Mutating a nanobody against a bacterial UPF0235 protein

The target is the bacterial UPF0235 protein SAMN02745218_01748.

Target sequence: MVFLREEKEAVVFKVRVQPRAARNELAGLHEDALKIRLTAPPVEGEANEALRVFLARLLGVPRSQVEIAAGQKGRSKLIRVKGIAAGRILSLLETTTGARNNG

Starting nanobody, numbered sequentially along the chain: QVQLVESVGGLVQPGDSLRLSCAASGPTFSRYSMAWFRQVPGKEREFVSHISRDGRTKYADSVEGRFTISRDSAKRTVYLQMNTLAPEDTAAYYCAAYISGPGGNGIGPVKTSWGQGTLVTVSS

Predicted structure:
């Protein structure tokens, strides 16, 4: 399952954060969200910044183009990224070595 | 680079099935992963399904179990089999193509090519 929308100049998708992980990584899907493991502790500001930094690096965009559009306080978040297309997200899911999700 | 042409959609009743096809032209079809998106007027395009170059698939939650994406490399065509259609499936359906993996664009955004769209109406 995948939630993904394409806006005029941005793409919107869901993320599920697992804090205190051994490494930062994209670990496949959790329900309709991209599962992201972060080494950061489950402290709201630290986890949110670590997420933005990780996604920016993963997607090859400046951090200023990565927005947590909703869910700042929880592990489930809505992410908006400017300057990429839906195909970039789909391409990442195809190359992820985590559990396969065939819907 | 690639040009995409969707089949004619249709007007159907709830519970009906419909199969969409999308023919791809141009070089290097085998390098593309394929997807379907849909758009209700006044809303953004939303993901429906995708299929990788080697046949792996994913679906949106709202269509999982009812829709099936497939591809035929010999015909350079991608299909969307839509079963158990409901009024909320009414939308313009768009075929999309993108280069999968890091070998495509390398760094930065991956370009997505779109078809013209085809209307599917499920009567209420």
């Amino acid at each position: 399952m995948v939630f993904l929308r394409e806006e005029k100049e941005a793409v919107v998708f869901k993320v599920r954060v697992q804090p205190r992980a051994a490494r930062n990584e994209l670990a496949g899907l959790h329900e309709d969200a991209l599962k992201i493991r972060l080494t950061a502790p489950p402290v709201e500001g630290e986890a949110n910044e670590a997420l933005r930094v990780f996604l920016a690096r993963l997607l090859g965009v400046p951090r200023s183009q990565v927005e947590i559009a909703a869910g700042q306080k929880g592990r489930s978040k809505l992410i908006r990224v400017k300057g990429i297309a839906a195909g970039r997200i789909l391409s990442l899911l195809e190359t992820t070595t985590g559990a396969r999700n065939n819907g | 680079q690639v040009q995409l042409v969707e089949s004619v959609g249709g007007l159907v009743q709830p519970g009906d099935s419909l199969r969409l096809s999308c023919a791809a032209s141009g070089p290097t079809f085998s390098r593309y992963s394929m997807a379907w998106f849909r758009q209700v007027p006044g809303k953004e395009r939303e993901f429906v399904s995708h299929i990788s170059r080697d046949g792996r698939t994913k679906y949106a939650d709202s269509v999982e179990g009812r829709f099936t994406i497939s591809r035929d490399s010999a015909k350079r065509t991608v299909y969307l089999q839509m079963n158990t259609l409901a009024p909320e499936d009414t939308a313009a359906y768009y075929c999309a193509a993108y280069i999968s993996g890091p070998g495509g664009n390398g760094i930065g955004p991956v370009k997505t090519s779109w078809g013209q769209g085809t209307l599917v109406t499920v009567s209420s």

Every structure described here, and every gain, loss or lack of change, is a computational estimate rather than a measurement.

The first mutant changes the nanobody's arginine 56 to lysine and proline 109 to phenylalanine, and it is predicted to be deleterious. In the parent, Arg56 of CDR2 hydrogen bonds to the backbone of target Glu94, and Pro109 of CDR3 grazes target Gly83. The mutant cannot be placed reliably on the target, so the cause is unclear. The starting nanobody remains the parent sequence.

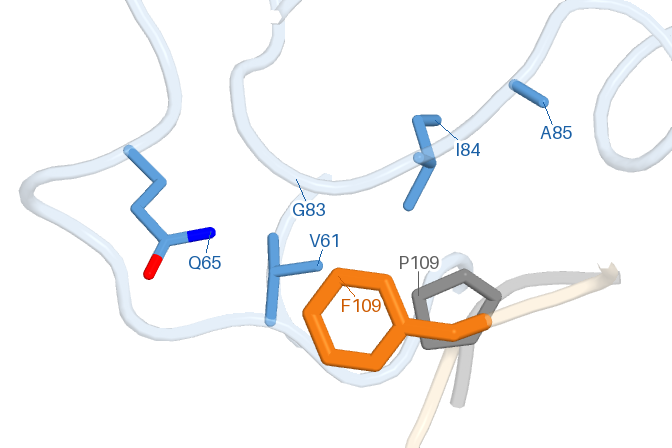
Proline 109 to phenylalanine near target Gly83, Ile84 and Ala85, with the old side chain gray, the new one orange and target residues blue. In every panel, a dashed line is a polar contact in that particular model; some don't hold up in repeat predictions, and the text doesn't count them.

Changing tyrosine 98 to phenylalanine and glycine 101 to alanine, both in CDR3, is computed to be favorable. Tyr98 lies against target Gly87, Leu90, Ser91 and Glu94 and hydrogen bonds to Glu94. Phe98 keeps only Gly87 and Leu90, a nonpolar patch that may suit a ring without a hydroxyl. Binder Ser33 also loses its bond to Glu94, and position 101 makes no lasting contact either way, so the contacts do not readily explain the gain. Both mutations enter the parent sequence.

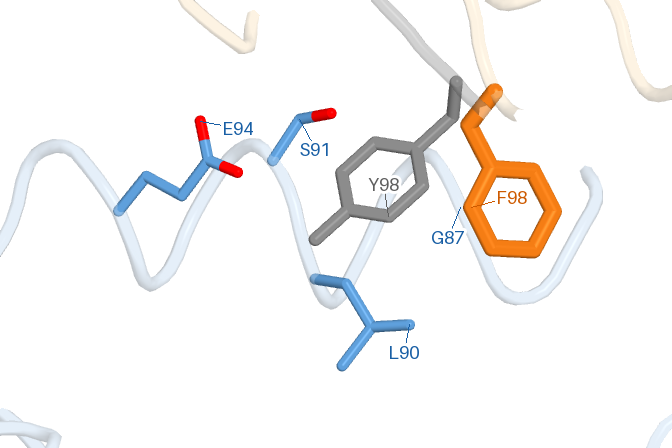
Tyrosine 98 to phenylalanine beside target Gly87, Leu90, Ser91 and Glu94.

The next mutant changes serine 100 to proline, glycine 106 to leucine and threonine 112 to methionine, all in CDR3, and comes out far ahead in the prediction. The old residues only skim the target. Now Pro100 rests on target Glu94 and Met112 on Gly87, while Leu106 stays peripheral. The nanobody shifts, and its Ser33 and His50 gain hydrogen bonds to Glu94. Proline may stiffen the loop and methionine may supply reach, but their contributions cannot be separated. This becomes the parent sequence.

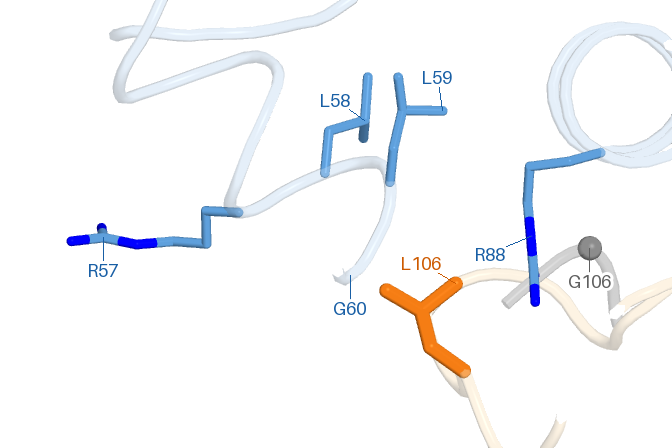
Glycine 106 to leucine near target Leu59, Gly60 and Arg88, with the old binder superimposed on the new pose.

With serine 33 to asparagine, serine 52 to arginine and arginine 56 to glutamine, predicted binding is greatly reduced. All three original residues, in CDR1 and CDR2, converge on target Glu94, with Ser33 and Arg56 making hydrogen bonds and Ser52 sitting against it. No dependable complex emerges for the mutant, perhaps because larger replacements for the serines crowd the glutamate. The parent sequence is kept.

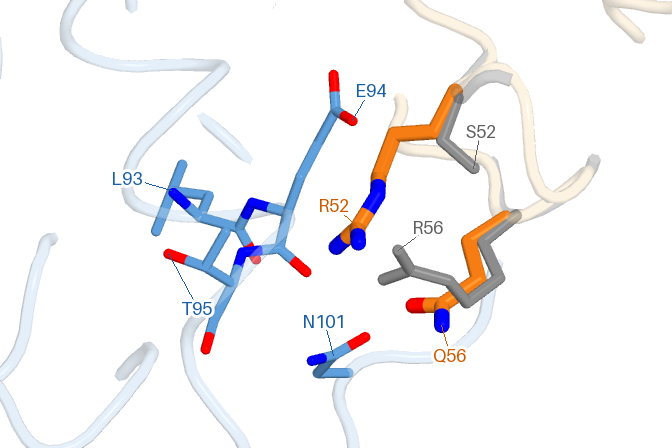
Serine 52 to arginine and arginine 56 to glutamine, overlaid on the parent's pose near target Leu93, Glu94 and Thr95.

Mutating serine 33 to tyrosine and leucine 106 to isoleucine is expected to hurt badly. Leu106 only brushes the target, whereas Ser33 hydrogen bonds to target Glu94, where a bulky ring may not fit. The mutant's placement is too uncertain to confirm this, and neither mutation is retained.

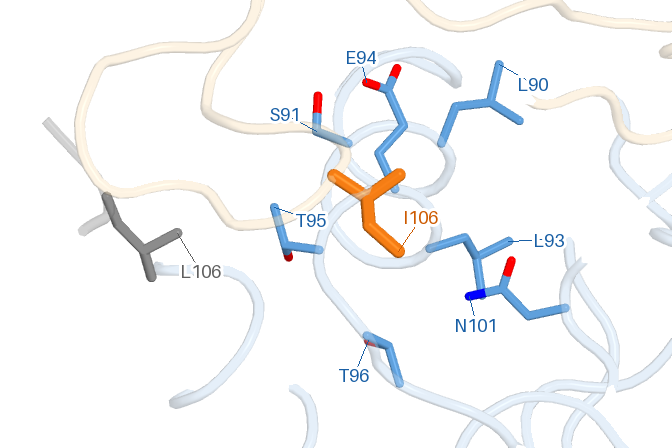
Leucine 106 to isoleucine, overlaid on the parent's pose, with target Leu90, Ser91 and Glu94 among the residues shown.

Threonine 57 to valine with methionine 112 to glycine is predicted to be strongly deleterious. Thr57 in CDR2 has no consistent target contact, while Met112 leans on target Gly87. Glycine removes that side chain and loosens the backbone, a plausible cause, although the mutant gives no trustworthy complex to inspect. The parent sequence stands.

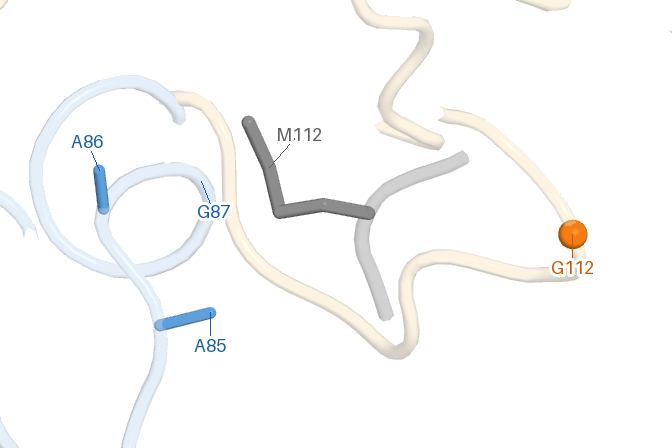
Methionine 112 to glycine, overlaid on the parent's pose beside target Ala85, Ala86 and Gly87.

Predicted binding is improved when lysine 58 is changed to serine and isoleucine 107 to tyrosine. Lys58 in CDR2 lies along target Val2 and Leu29, whereas Ser58 just reaches Val2. Position 107 in CDR3 has no stable contact before or after, but binder Met112 now extends to target Ala86. Shedding a long charged side chain from a nonpolar patch may help, though neither mutation is tested alone. Both join the parent sequence.

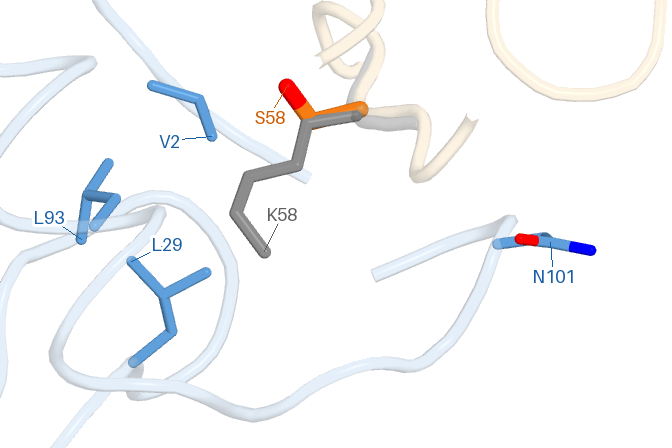
Lysine 58 to serine near target Val2, Leu29, Leu93 and Asn101.

A mutant taking alanine 101 to glycine and methionine 112 to threonine comes out far behind in the prediction and is dropped. In the parent, Ala101 grazes target Ser91 and Met112 covers Ala86 and Gly87. The mutant has no well-defined binding mode. Threonine may be too short here, but the starting nanobody docks with both of these residues, so their effect probably depends on the surrounding sequence.

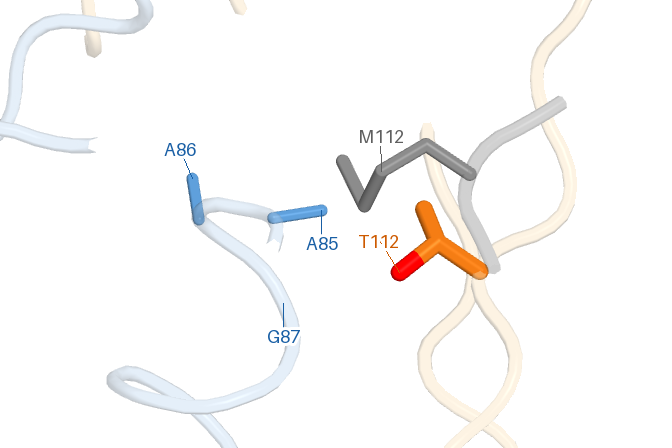
Methionine 112 to threonine beside target Ala85, Ala86 and Gly87.

Arginine 56 to histidine with glycine 108 to glutamate is predicted to be neutral. Arg56 touches target Glu94 and bonds to its backbone, while the backbone of Gly108 in CDR3 bonds to target Arg88. Neither replacement holds a steady contact, which suggests that these bonds are dispensable. The parent sequence does not change.

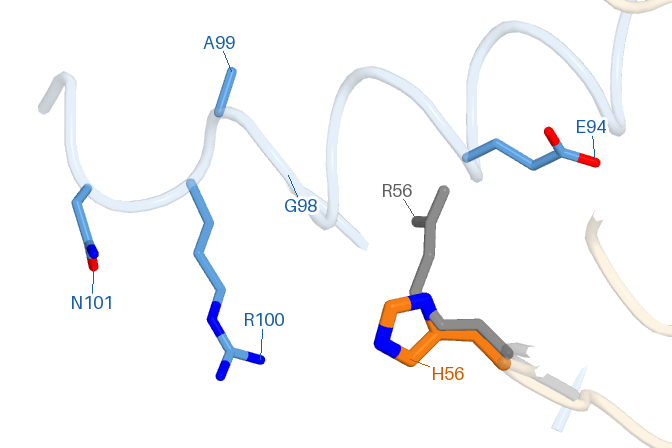
Arginine 56 to histidine near target Glu94, Gly98 and Arg100.

Predicted binding is also essentially unchanged by glycine 55 to histidine and glycine 104 to asparagine. These positions, in CDR2 and CDR3, have no persistent target contact before or after, so the added side chains presumably face solvent. Binder Tyr107 picks up a contact with target Gly60 without evident benefit, and the mutant is not adopted.

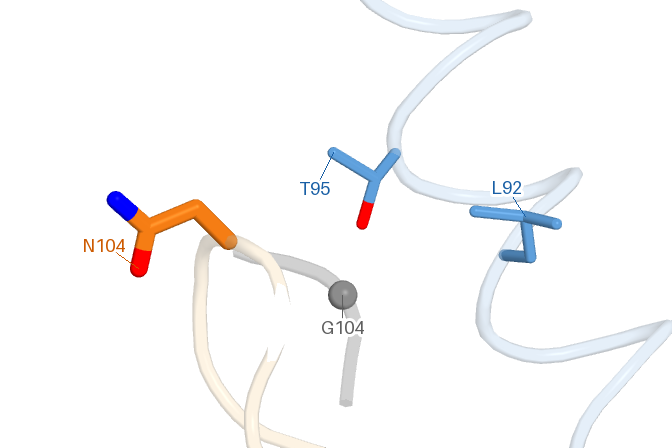
Glycine 104 to asparagine with target Leu92 and Thr95.

The combination of glycine 55 to leucine, threonine 57 to serine and proline 100 to leucine is computed to be unfavorable. Positions 55 and 57 stay off the interface. Pro100 only lightly meets target Ser91 and Glu94 in this parent, and Leu100 presses more fully on Ser91. Binder Leu106 gains a backbone hydrogen bond to target Arg88, but Met112 loses target Ala86. That loss, or the loss of proline's rigidity, may outweigh the new contacts. The parent sequence is retained.

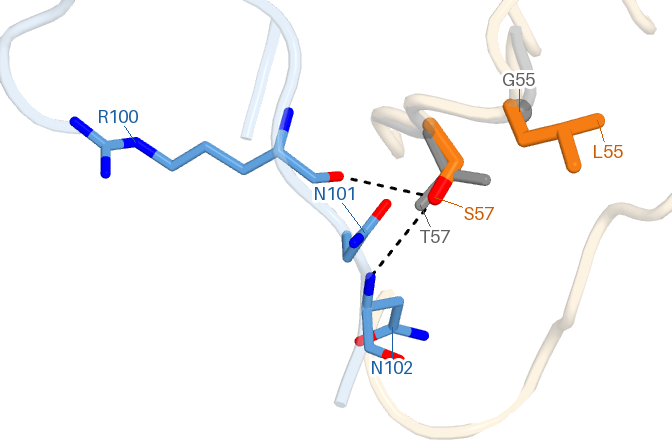
Threonine 57 to serine and glycine 55 to leucine with target Arg100, Asn101 and Asn102.

Changing aspartate 54 to tyrosine and asparagine 105 to aspartate sharply reduces predicted binding. Asp54 in CDR2 has no regular partner on the target, and Asn105 in CDR3 merely skirts target Gly60 and Arg88. With no reliable model of the mutant complex, these faint contacts leave the result unexplained. Both mutations are discarded.

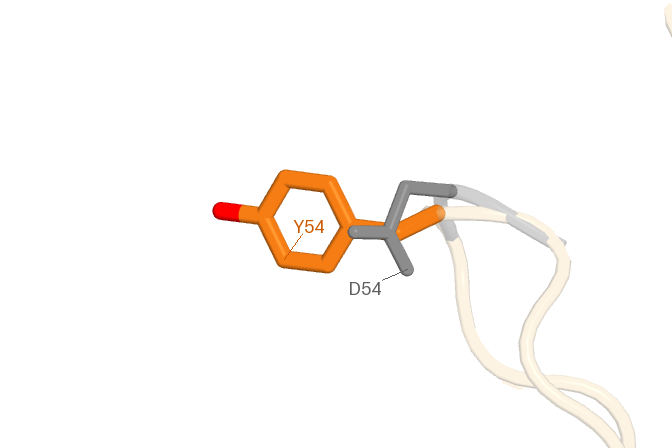
Aspartate 54 to tyrosine, overlaid on the parent's pose, with no target residue near enough to draw.

Serine 33 to isoleucine with arginine 56 to threonine is computed to be highly unfavorable. Ile33 still touches target Glu94 but cannot make serine's hydrogen bond, and binder His50 loses its packing against that glutamate. Thr56 gives up arginine's hold on Glu94 and only grazes target Gly98. Since the histidine mutant loses that same hold without penalty, a nonpolar side chain at 33 beside a charged group is the likelier problem. The parent sequence stays.

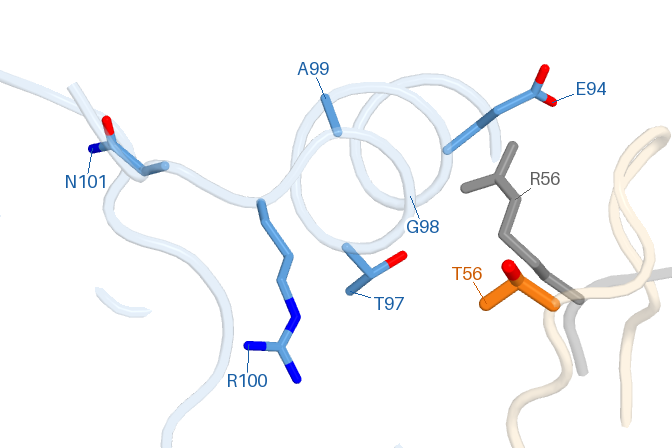
Arginine 56 to threonine near target Glu94, Thr97 and Gly98.

Aspartate 54 to glutamate with tyrosine 59 to phenylalanine comes out about level in the prediction. Position 59 in CDR2 bonds backbone to backbone with target Val2, which phenylalanine also does. Glu54 brings its negative charge near target Glu94, and binder Arg56 stops packing there, while the backbone of binder Gly104 gains a bond to target Arg88. These effects may be small or may cancel. Neither mutation is carried forward.

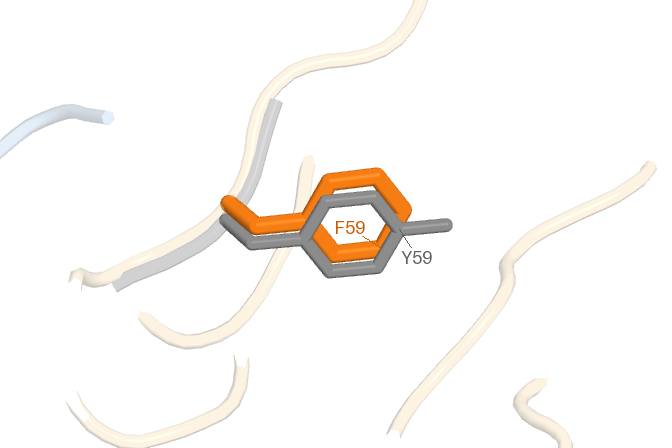
Tyrosine 59 to phenylalanine, with no target residue close enough to be shown.

Serine 33 to threonine, paired with aspartate 54 to glutamate, is expected to hurt. Thr33 preserves the hydrogen bond to target Glu94, and Glu54 has no steady contact. However, binder His50 no longer packs against Glu94, and Met112 loses target Ala86. Because Glu54 also appears in a neutral mutant, threonine's extra methyl group may be disturbing a close fit. The parent sequence is kept.

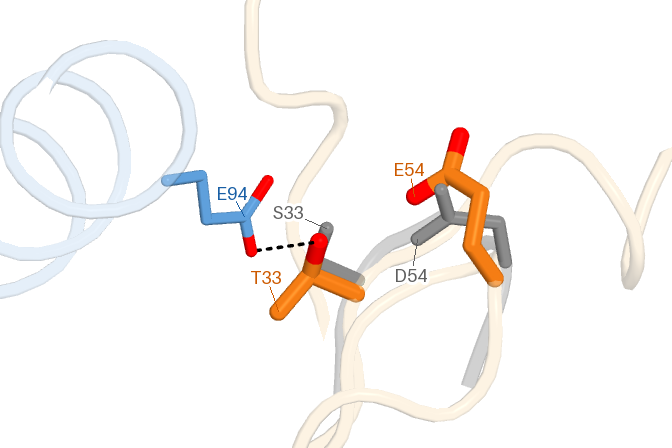
Serine 33 to threonine and aspartate 54 to glutamate with target Glu94.

A mutant with serine 52 to glycine and methionine 112 to leucine falls behind in the prediction. Gly52 keeps little of serine's contact with target Glu94, and binder Arg56 lets go of that residue. Leu112 only skims target Glu6, Ala86 and Gly87, perhaps because a branched chain cannot reach as methionine does. A new contact between binder Pro109 and target Ile84 apparently does not compensate, and the mutant is set aside.

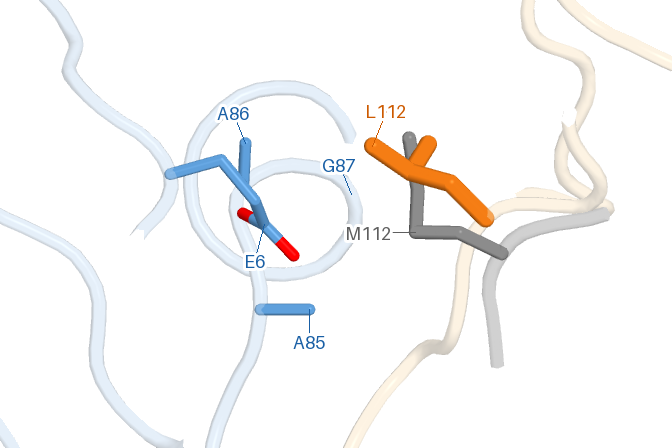
Methionine 112 to leucine near target Glu6, Ala85, Ala86 and Gly87.

Tyrosine 59 to phenylalanine with phenylalanine 98 to proline is predicted to be severely deleterious. Phe59 keeps the backbone bond to target Val2, and Pro98 still meets target Gly87 and Leu90, but the nanobody shifts. Its His50 and Ser52 lose their contacts with target Glu94, while its Arg53 gains a salt bridge and a hydrogen bond there. As Phe59 is tolerated in an earlier mutant, proline distorting the base of CDR3 is the more plausible cause. The parent sequence remains.

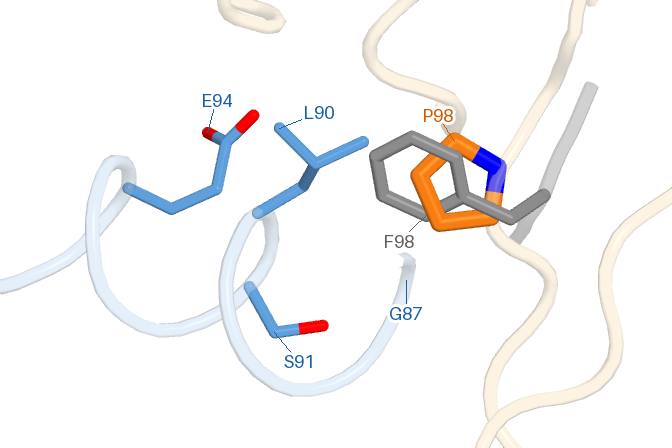
Phenylalanine 98 to proline beside target Gly87, Leu90, Ser91 and Glu94.

Changing arginine 56 to lysine and serine 58 to threonine is expected to make little difference. Lys56 retains the bond to the backbone of target Glu94, and Thr58 sits more fully on target Val2, while Met112 loses target Ala86. Tolerance of lysine here hints that Phe109 is the trouble in the first mutant, though the backgrounds differ. The parent sequence is unchanged.

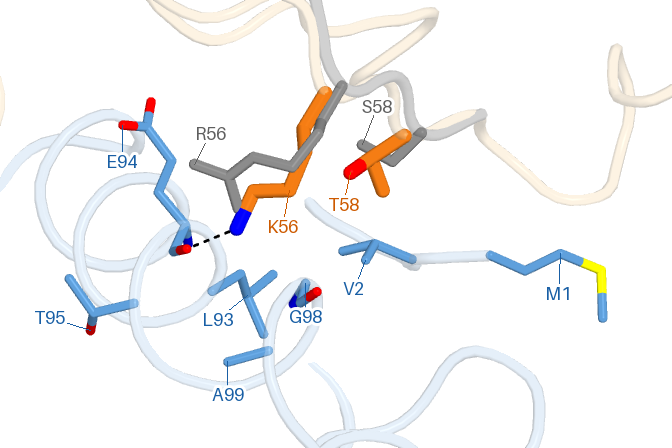
Arginine 56 to lysine and serine 58 to threonine near target Met1, Val2, Leu93 and Glu94.

The best design overall carries tyrosine 98 to phenylalanine, glycine 101 to alanine, serine 100 to proline, glycine 106 to leucine, threonine 112 to methionine, lysine 58 to serine and isoleucine 107 to tyrosine. It comes out far ahead of the starting nanobody in the prediction, with a confidently modelled interface.

Its sequence: QVQLVESVGGLVQPGDSLRLSCAASGPTFSRYSMAWFRQVPGKEREFVSHISRDGRTSYADSVEGRFTISRDSAKRTVYLQMNTLAPEDTAAYYCAAFIPAPGGNLYGPVKMSWGQGTLVTVSS

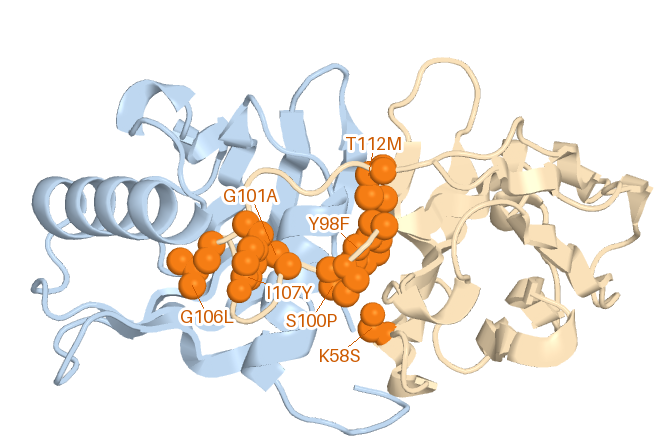
The whole final complex, with the target pale blue, the nanobody pale orange and side chains that differ from the start as orange spheres.

The predictions favor a binder that surrounds target Glu94 with compact polar side chains: Ser33 and His50 for hydrogen bonds, and Ser52 alongside. They also favor nonpolar cover for the target helix at Ala86, Gly87 and Leu90, supplied by the ring of Phe98 and the long, unbranched Met112, in a CDR3 containing Pro100 and Ala101. Binder Phe37 and Phe47 add nonpolar contacts, and Arg45, Phe47 and Tyr59 pair their backbones with target Glu6, Leu4 and Val2, respectively, although the framework positions are untested.

Binder position 56 can accept lysine or histidine, and 58 suits serine or threonine. The predictions argue against enlarging Ser33, replacing Ser52 or Pro100, shortening or branching Met112, and putting proline at 98, with the caution that each of these is inferred from mutants carrying several changes. Extra peripheral contacts appear to count for less than preserving the fit around target Glu94 and its helix.